The target was a protein containing a LexA repressor DNA-binding domain. The site in question was a stretch of helices and adjoining loops carrying both hydrophobic and charged side chains.

Target sequence: MKNNNPRPVAQRCEVFQNVFDILLFAGHATKPFTSHDIQECVMDASINTIQNYLADLKERGYIEKDSNRTYVATQFTKDLLNVEGKIKP

Starting nanobody (VHH) sequence: QVQLQESGGGLVQAGGSLRLSCAASGSLAFLVTMGWYRQAPGKQRELLASIRRNGNTNYADSVKDRFTISRDNAKNTVYLQINSLKPEDTAVYYCNSYNEFFDDEKFQYWGQGTQVTVSS

Modelled complex:
Amino acid sequence: MKNNNPRPVAQRCEVFQNVFDILLFAGHATKPFTSHDIQECVMDASINTIQNYLADLKERGYIEKDSNRTYVATQFTKDLLNVEGKIKP
Amino acid sequence: QVQLQESGGGLVQAGGSLRLSCAASGSLAFLVTMGWYRQAPGKQRELLASIRRNGNTNYADSVKDRFTISRDNAKNTVYLQINSLKPEDTAVYYCNSYNEFFDDEKFQYWGQGTQVTVSS
Repeated sequence: MKNNNPRPVAQRCEVFQNVFDILLFAGHATKPFTSHDIQECVMDASINTIQNYLADLKERGYIEKDSNRTYVATQFTKDLLNVEGKIKP
Repeated sequence: QVQLQESGGGLVQAGGSLRLSCAASGSLAFLVTMGWYRQAPGKQRELLASIRRNGNTNYADSVKDRFTISRDNAKNTVYLQINSLKPEDTAVYYCNSYNEFFDDEKFQYWGQGTQVTVSS
């Protein structure tokens, strides 16, 4: 039977949405943020879950540590989010 | 990106009560702090109460004894209970949302307003 996908499409889309929402927040933020700020501002998830998201985003260069507990978006992330979005023929 | 829709206004006699509602839709990152303002004719818009997603509230001194703000995060709805109404409470009441981590000038959103009229 079909079972070679260990995670349903809906769950994969939810994880993507969570990650994207963190990036959207980080790129627009004008001050450093913590995992508790993400819990308050972005999603209703455990701090441990949020910390795993942030660790992954940091490892991949989307956010970086500002201090022991705080993060900022990297310039790559800010540039990515500031795309004009024109579609050319 | 964010839509806010107020309801619950109307005509009420002095001493009465109303419950205002603000239904919100859009990205949760823009709905972190929600609040209620009012503007009477010829006056500046004034903050009455605000509530963060975590439930922390803030009230203007002029209304803290009579007004109560609350929110239902599952419905993305914020409420303002306004009690012991006085004629000077007559105004258009506006719902607002913002995120204090964002640029206030670009990412503050407002509803259309709901009229509250208090007769003596």

All structures and binding effects here were model predictions, and experiments might show something different. Numbering is sequential along each chain, not by an antibody scheme. Every replacement was made in the binder, starting from the running best.

## Step 1: Position 101

Leucine went in place of Phe101 in CDR3. The starting design had no reliable pose, so the phenylalanine's contacts were unknown. Computed binding went down. The variant could not be placed reliably either, leaving no structural explanation.

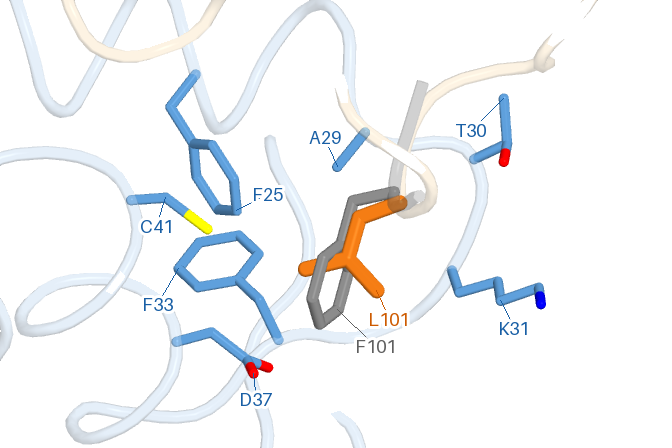
Leucine (orange) in place of Phe101 (gray), with target residues in blue, including Phe25, Phe33 and Asp37. These views use one predicted model apiece and draw its polar contacts as dashes; the text counts only contacts that most of the models share.

## Step 2: Position 28

Next came proline in place of Leu28, a CDR1 residue whose contacts were likewise unknown. Predicted affinity rose sharply, and this became the running best. Pro28 rested against target Val42. Proline restricts the backbone, so it may have held CDR1 in a shape suited to the site.

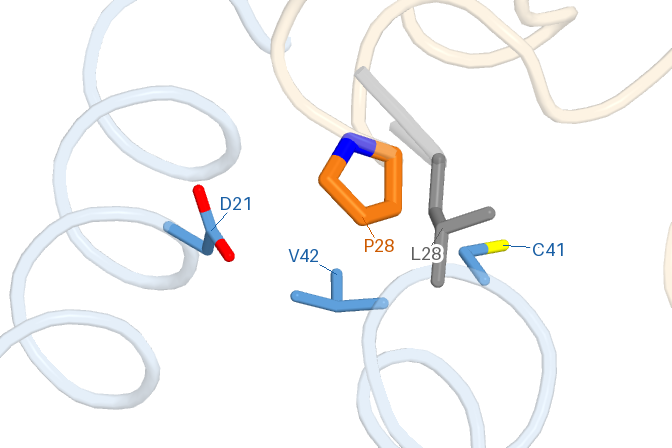
Proline in place of Leu28, with target Asp21, Cys41 and Val42.

## Step 3: Positions 33 and 104

This step put isoleucine in place of Thr33 in CDR1 and proline in place of Asp104 in CDR3. Neither old residue touched the target consistently. The pair was superior by the score and was carried forward. The new residues made no lasting contact either, so direct interactions did not explain the gain.

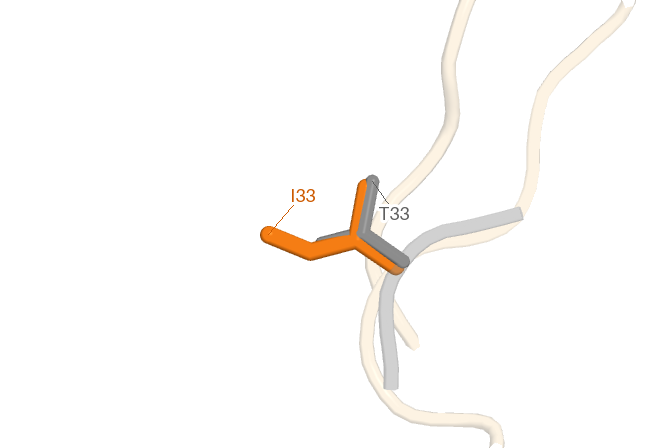
Isoleucine in place of Thr33, with no target residue near enough to draw.

## Step 4: Positions 32 and 52

Glycine went in place of Val32 in CDR1, which lay against target Cys41, and threonine in place of Arg52 in CDR2, which grazed target Glu40. Computed binding went down steeply. Gly32 only brushed the cysteine, while Thr52 settled against the glutamate. Binder Arg53 traded its salt bridge with target Asp44 for hydrogen bonds to the target backbone. Removing a positive charge beside an acidic patch may have hurt, but neither replacement was tested alone.

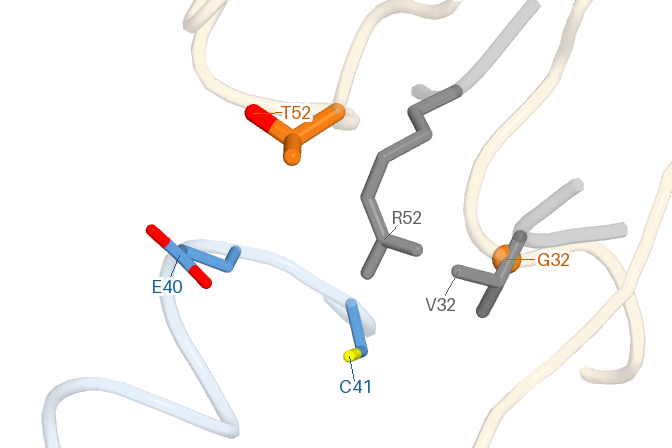
Glycine in place of Val32 and threonine in place of Arg52, with target Glu40 and Cys41.

## Step 5: Positions 32 and 100

Glycine in place of Val32 was now paired with proline in place of Glu100 in CDR3. The valine contacted target Cys41, and the glutamate just reached target Lys31. Predicted affinity rose, and both replacements joined the running best.

Pro100 packed against target Cys41 as position 32 largely let go of it. Binder Arg52 gained a salt bridge to target Glu40, and binder Arg53 formed a backbone hydrogen bond with that glutamate while losing its bridge to target Asp44. Since glycine also featured in step 4, the accompanying replacement seemed to decide the result.

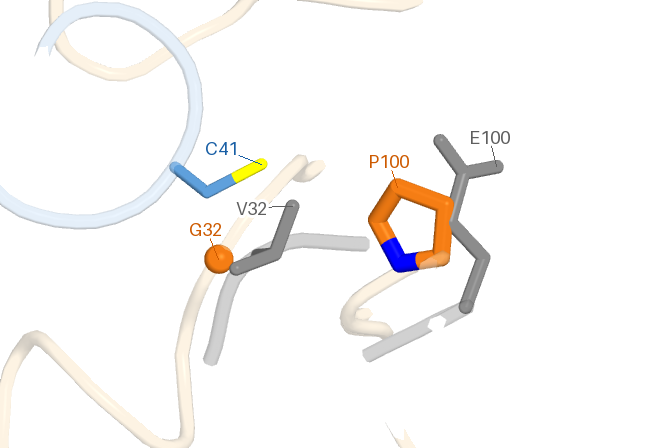
Proline in place of Glu100 and glycine in place of Val32, with target Cys41.

## Step 6: Positions 28 and 32

Phenylalanine went in place of Pro28, by now resting on target Asp21, and alanine in place of Gly32, which skimmed target Cys41. The variant was inferior by the score. Phe28 made only glancing contacts. Ala32 met the cysteine, but binder Arg53 lost its hold on target Glu40 and Cys41. Either a looser CDR1 or crowding by the added methyl could have been responsible.

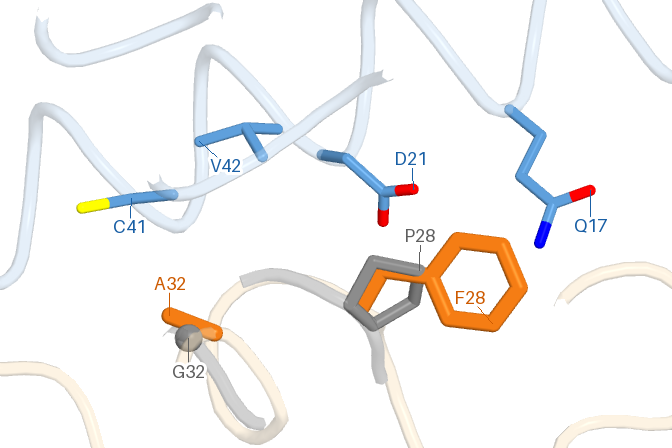
Phenylalanine in place of Pro28 and alanine in place of Gly32, with target Gln17, Asp21, Cys41 and Val42.

## Step 7: Positions 33 and 107

The replacements were methionine in place of Ile33, now lightly touching target Glu40 and Cys41, and valine in place of Phe107, a CDR3 residue lying against target His28. Predicted affinity fell a long way. Met33 had no consistent contact, Val107 hardly reached the histidine, and CDR2 lost two backbone hydrogen bonds. Valine was probably too short to stand in for the ring, though methionine may have contributed.

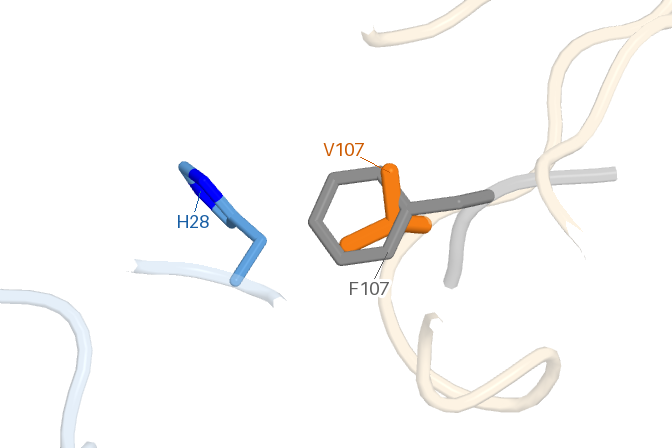
Valine in place of Phe107, with target His28.

## Step 8: Position 101

Leucine in place of Phe101 was tried again, on the current running best. Here the phenylalanine sat among target Phe25, Ala29, Lys31, Phe33, Asp37 and Cys41, and its backbone hydrogen-bonded to target Thr30. Computed binding went down. Leucine kept the hydrogen bonds but lost the alanine and cysteine contacts, suggesting that it underfilled the pocket.

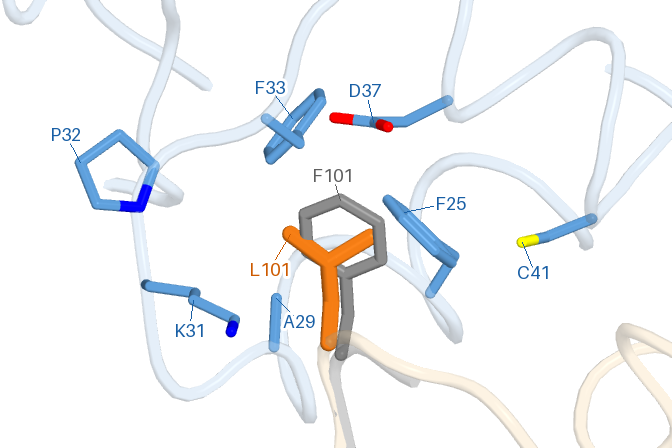
Leucine in place of Phe101, with target residues including Phe25, Ala29, Phe33 and Cys41.

## Step 9: Positions 52 and 101

Asparagine went in place of both Arg52, the salt-bridge partner of target Glu40, and the pocket-filling Phe101. By the score, this was inferior to the running best. Asn52 still touched the glutamate but could not pair with its charge. Asn101 kept its backbone bonds yet packed against only target Phe25 and Asp37. Both losses plausibly mattered.

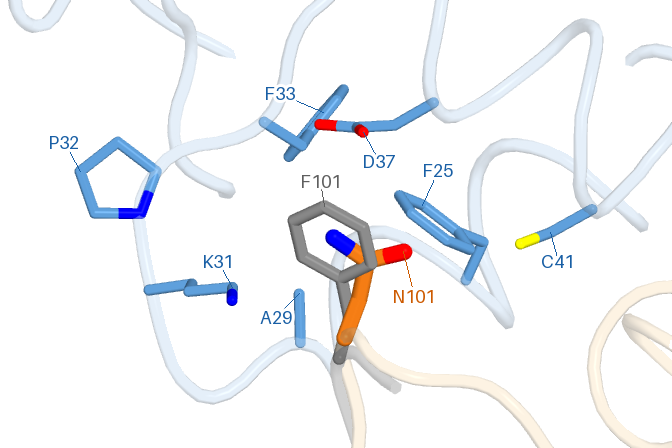
Asparagine in place of Phe101, with target residues including Phe25, Phe33 and Asp37.

## Step 10: Position 101

Glutamine in place of Phe101 altered the same pocket contact on its own. Predicted affinity fell sharply. Gln101 retained the backbone bonds and added a hydrogen bond to target Asp37, but no longer packed against that residue or target Phe33 and Cys41. One polar bond apparently could not make up for a buried aromatic ring.

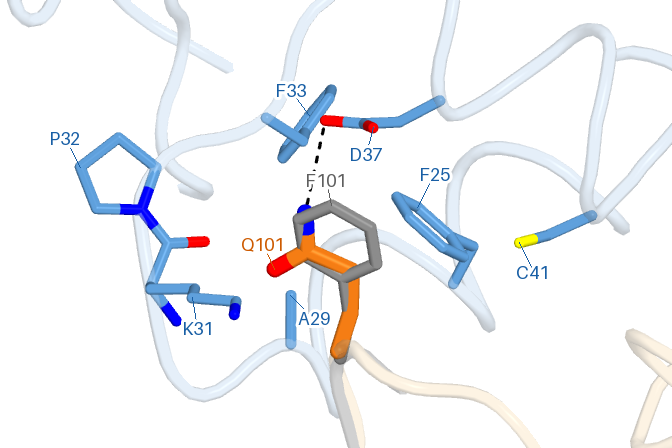
Glutamine in place of Phe101, with target residues including Phe25, Phe33, Asp37 and Cys41.

## Step 11: Positions 54 and 107

Methionine went in place of Asn54 in CDR2, and leucine in place of Phe107. The asparagine touched target Gln39 and Glu40 and made two hydrogen bonds to the glutamine, while the phenylalanine lay on target His28. Computed binding went down. Leu107 preserved the histidine contact, whereas Met54 kept only the glutamate, making the lost hydrogen bonds the likelier cause.

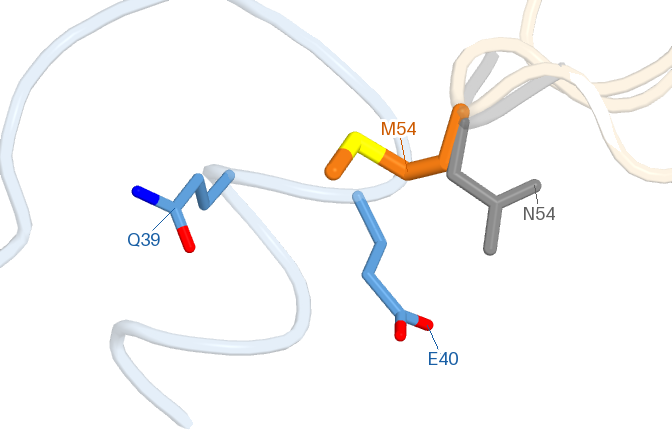
Methionine in place of Asn54, with the old binder overlaid on the new pose beside target Gln39 and Glu40.

## Step 12: Position 54

The sole replacement was glutamate in place of Asn54, the hydrogen-bond partner of target Gln39. The result was far inferior by the score. Those bonds disappeared, and Glu54 sat close to target Glu40, probably adding charge repulsion to the loss.

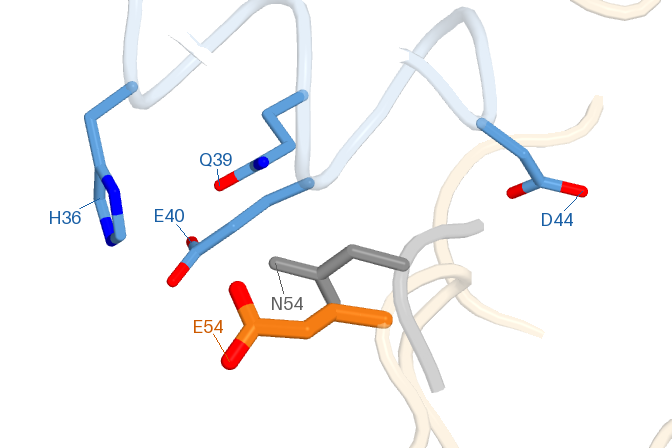
Glutamate in place of Asn54, with target His36, Gln39, Glu40 and Asp44.

## Step 13: Positions 27 and 54

Leucine went in place of both Ser27 in CDR1 and Asn54, which hydrogen-bonded to target Asp21 and Gln39 respectively. Predicted affinity fell heavily. Leu27 leaned on target Leu24, and Leu54 on target Gln39 and Glu40, but neither made hydrogen bonds. Nonpolar contact seemed a poor substitute, although the two effects could not be separated.

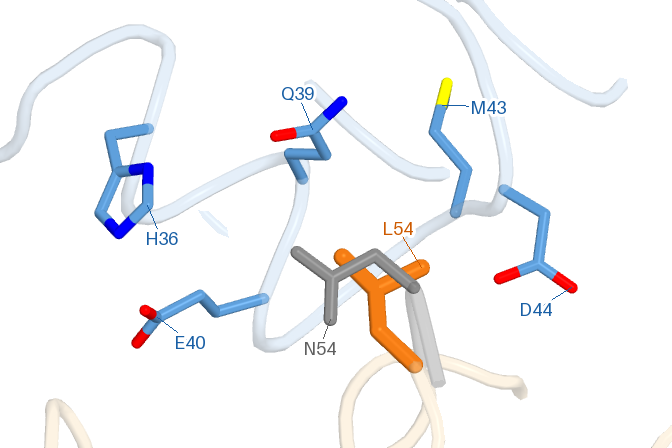
Leucine in place of Asn54, with target residues including Gln39, Glu40 and Met43.

## Step 14: Positions 53 and 99

This step put histidine in place of both Arg53 and Asn99. The arginine ran along target Glu40 through Met43, making two hydrogen bonds to that backbone, and the CDR3 asparagine touched target Phe25 and Cys41. Computed binding went down by a wide margin. His99 kept both contacts, but His53 retained only packing with target Val42 and Met43, and binder Asn54 lost its hydrogen bonds. That pointed to a disturbed CDR2, without isolating either replacement.

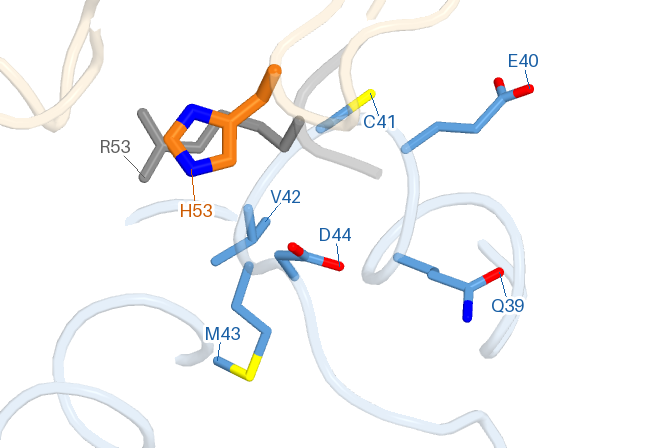
Histidine in place of Arg53, with target Gln39 through Asp44.

## Step 15: Position 32

Serine went in place of Gly32, which had only faint contact with target Cys41. Predicted affinity was essentially unchanged, and the running best kept glycine. Ser32 packed against the cysteine and hydrogen-bonded to its backbone, and the binder gained polar contacts with target Asp44. However, binder Arg53 lost its backbone bond to target Glu40, so gains and losses may have cancelled.

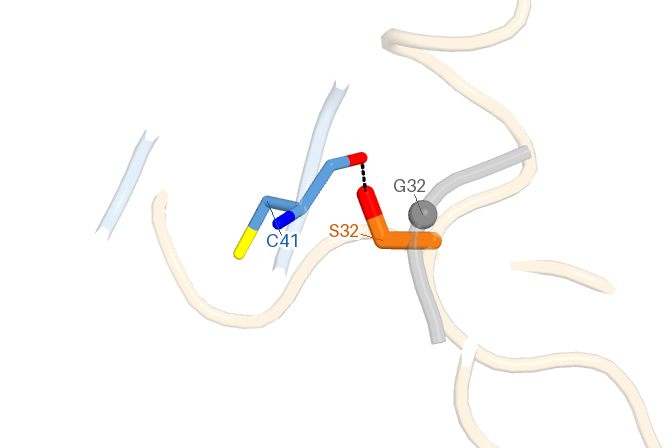
Serine in place of Gly32, with target Cys41.

## Step 16: Positions 32 and 99

Alanine went in place of Gly32, beside target Cys41, and isoleucine in place of Asn99, which contacted target Phe25 and Cys41. This pair proved much inferior by the score. Ala32 packed against the cysteine, Ile99 lost it, and binder Asn54 no longer bonded to target Gln39. Either the added methyl or the branched side chain may have shifted CDR2 indirectly.

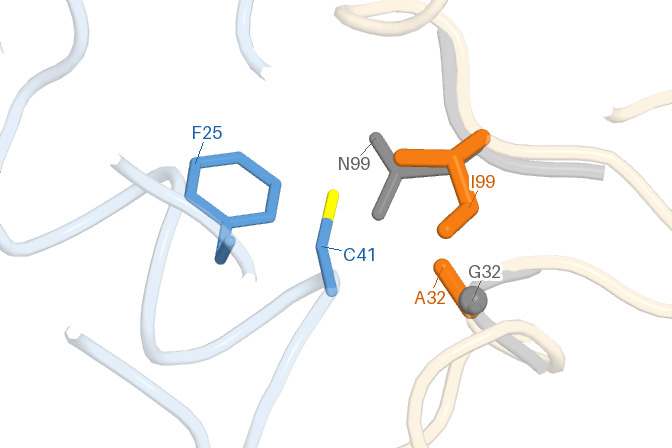
Isoleucine in place of Asn99 and alanine in place of Gly32, with target Phe25 and Cys41.

## The overall best and what the predictions favored

The best design came from step 5 and carried Pro28, Gly32, Ile33, Pro100 and Pro104. Its predicted affinity was far above that of the start, and its interface was modelled with confidence.

Final sequence: QVQLQESGGGLVQAGGSLRLSCAASGSPAFLGIMGWYRQAPGKQRELLASIRRNGNTNYADSVKDRFTISRDNAKNTVYLQINSLKPEDTAVYYCNSYNPFFDPEKFQYWGQGTQVTVSS

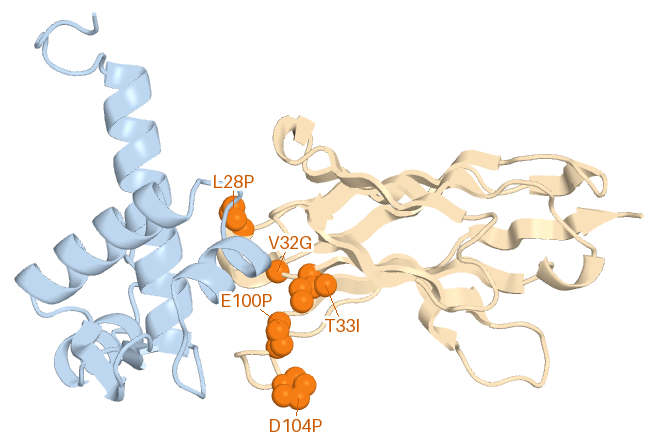
The final complex, with the target pale blue, the binder pale orange and side chains that differ from the start as orange spheres.

The predictions favored an aromatic CDR3, with binder Phe101 filling the pocket around target Phe25 and Phe33, and binder Phe102 and Phe107 against target His28. Binder Asn99 and Pro100 covered target Cys41. Along target Gln39 through Met43, they favored a polar, positive CDR2, with Arg52 for the salt bridge, Arg53 for reach and backbone bonding, and Asn54 for its paired hydrogen bonds. In CDR1, they favored proline at 28, glycine or serine at 32, and possibly a hydrogen-bonding serine at 27.

The choices to avoid, by these predictions, were smaller or polar residues at binder position 101 and acidic or hydrophobic ones at 54. Paired replacements also argued, less firmly, against shortening the binder's side chains at 52, 53 and 107.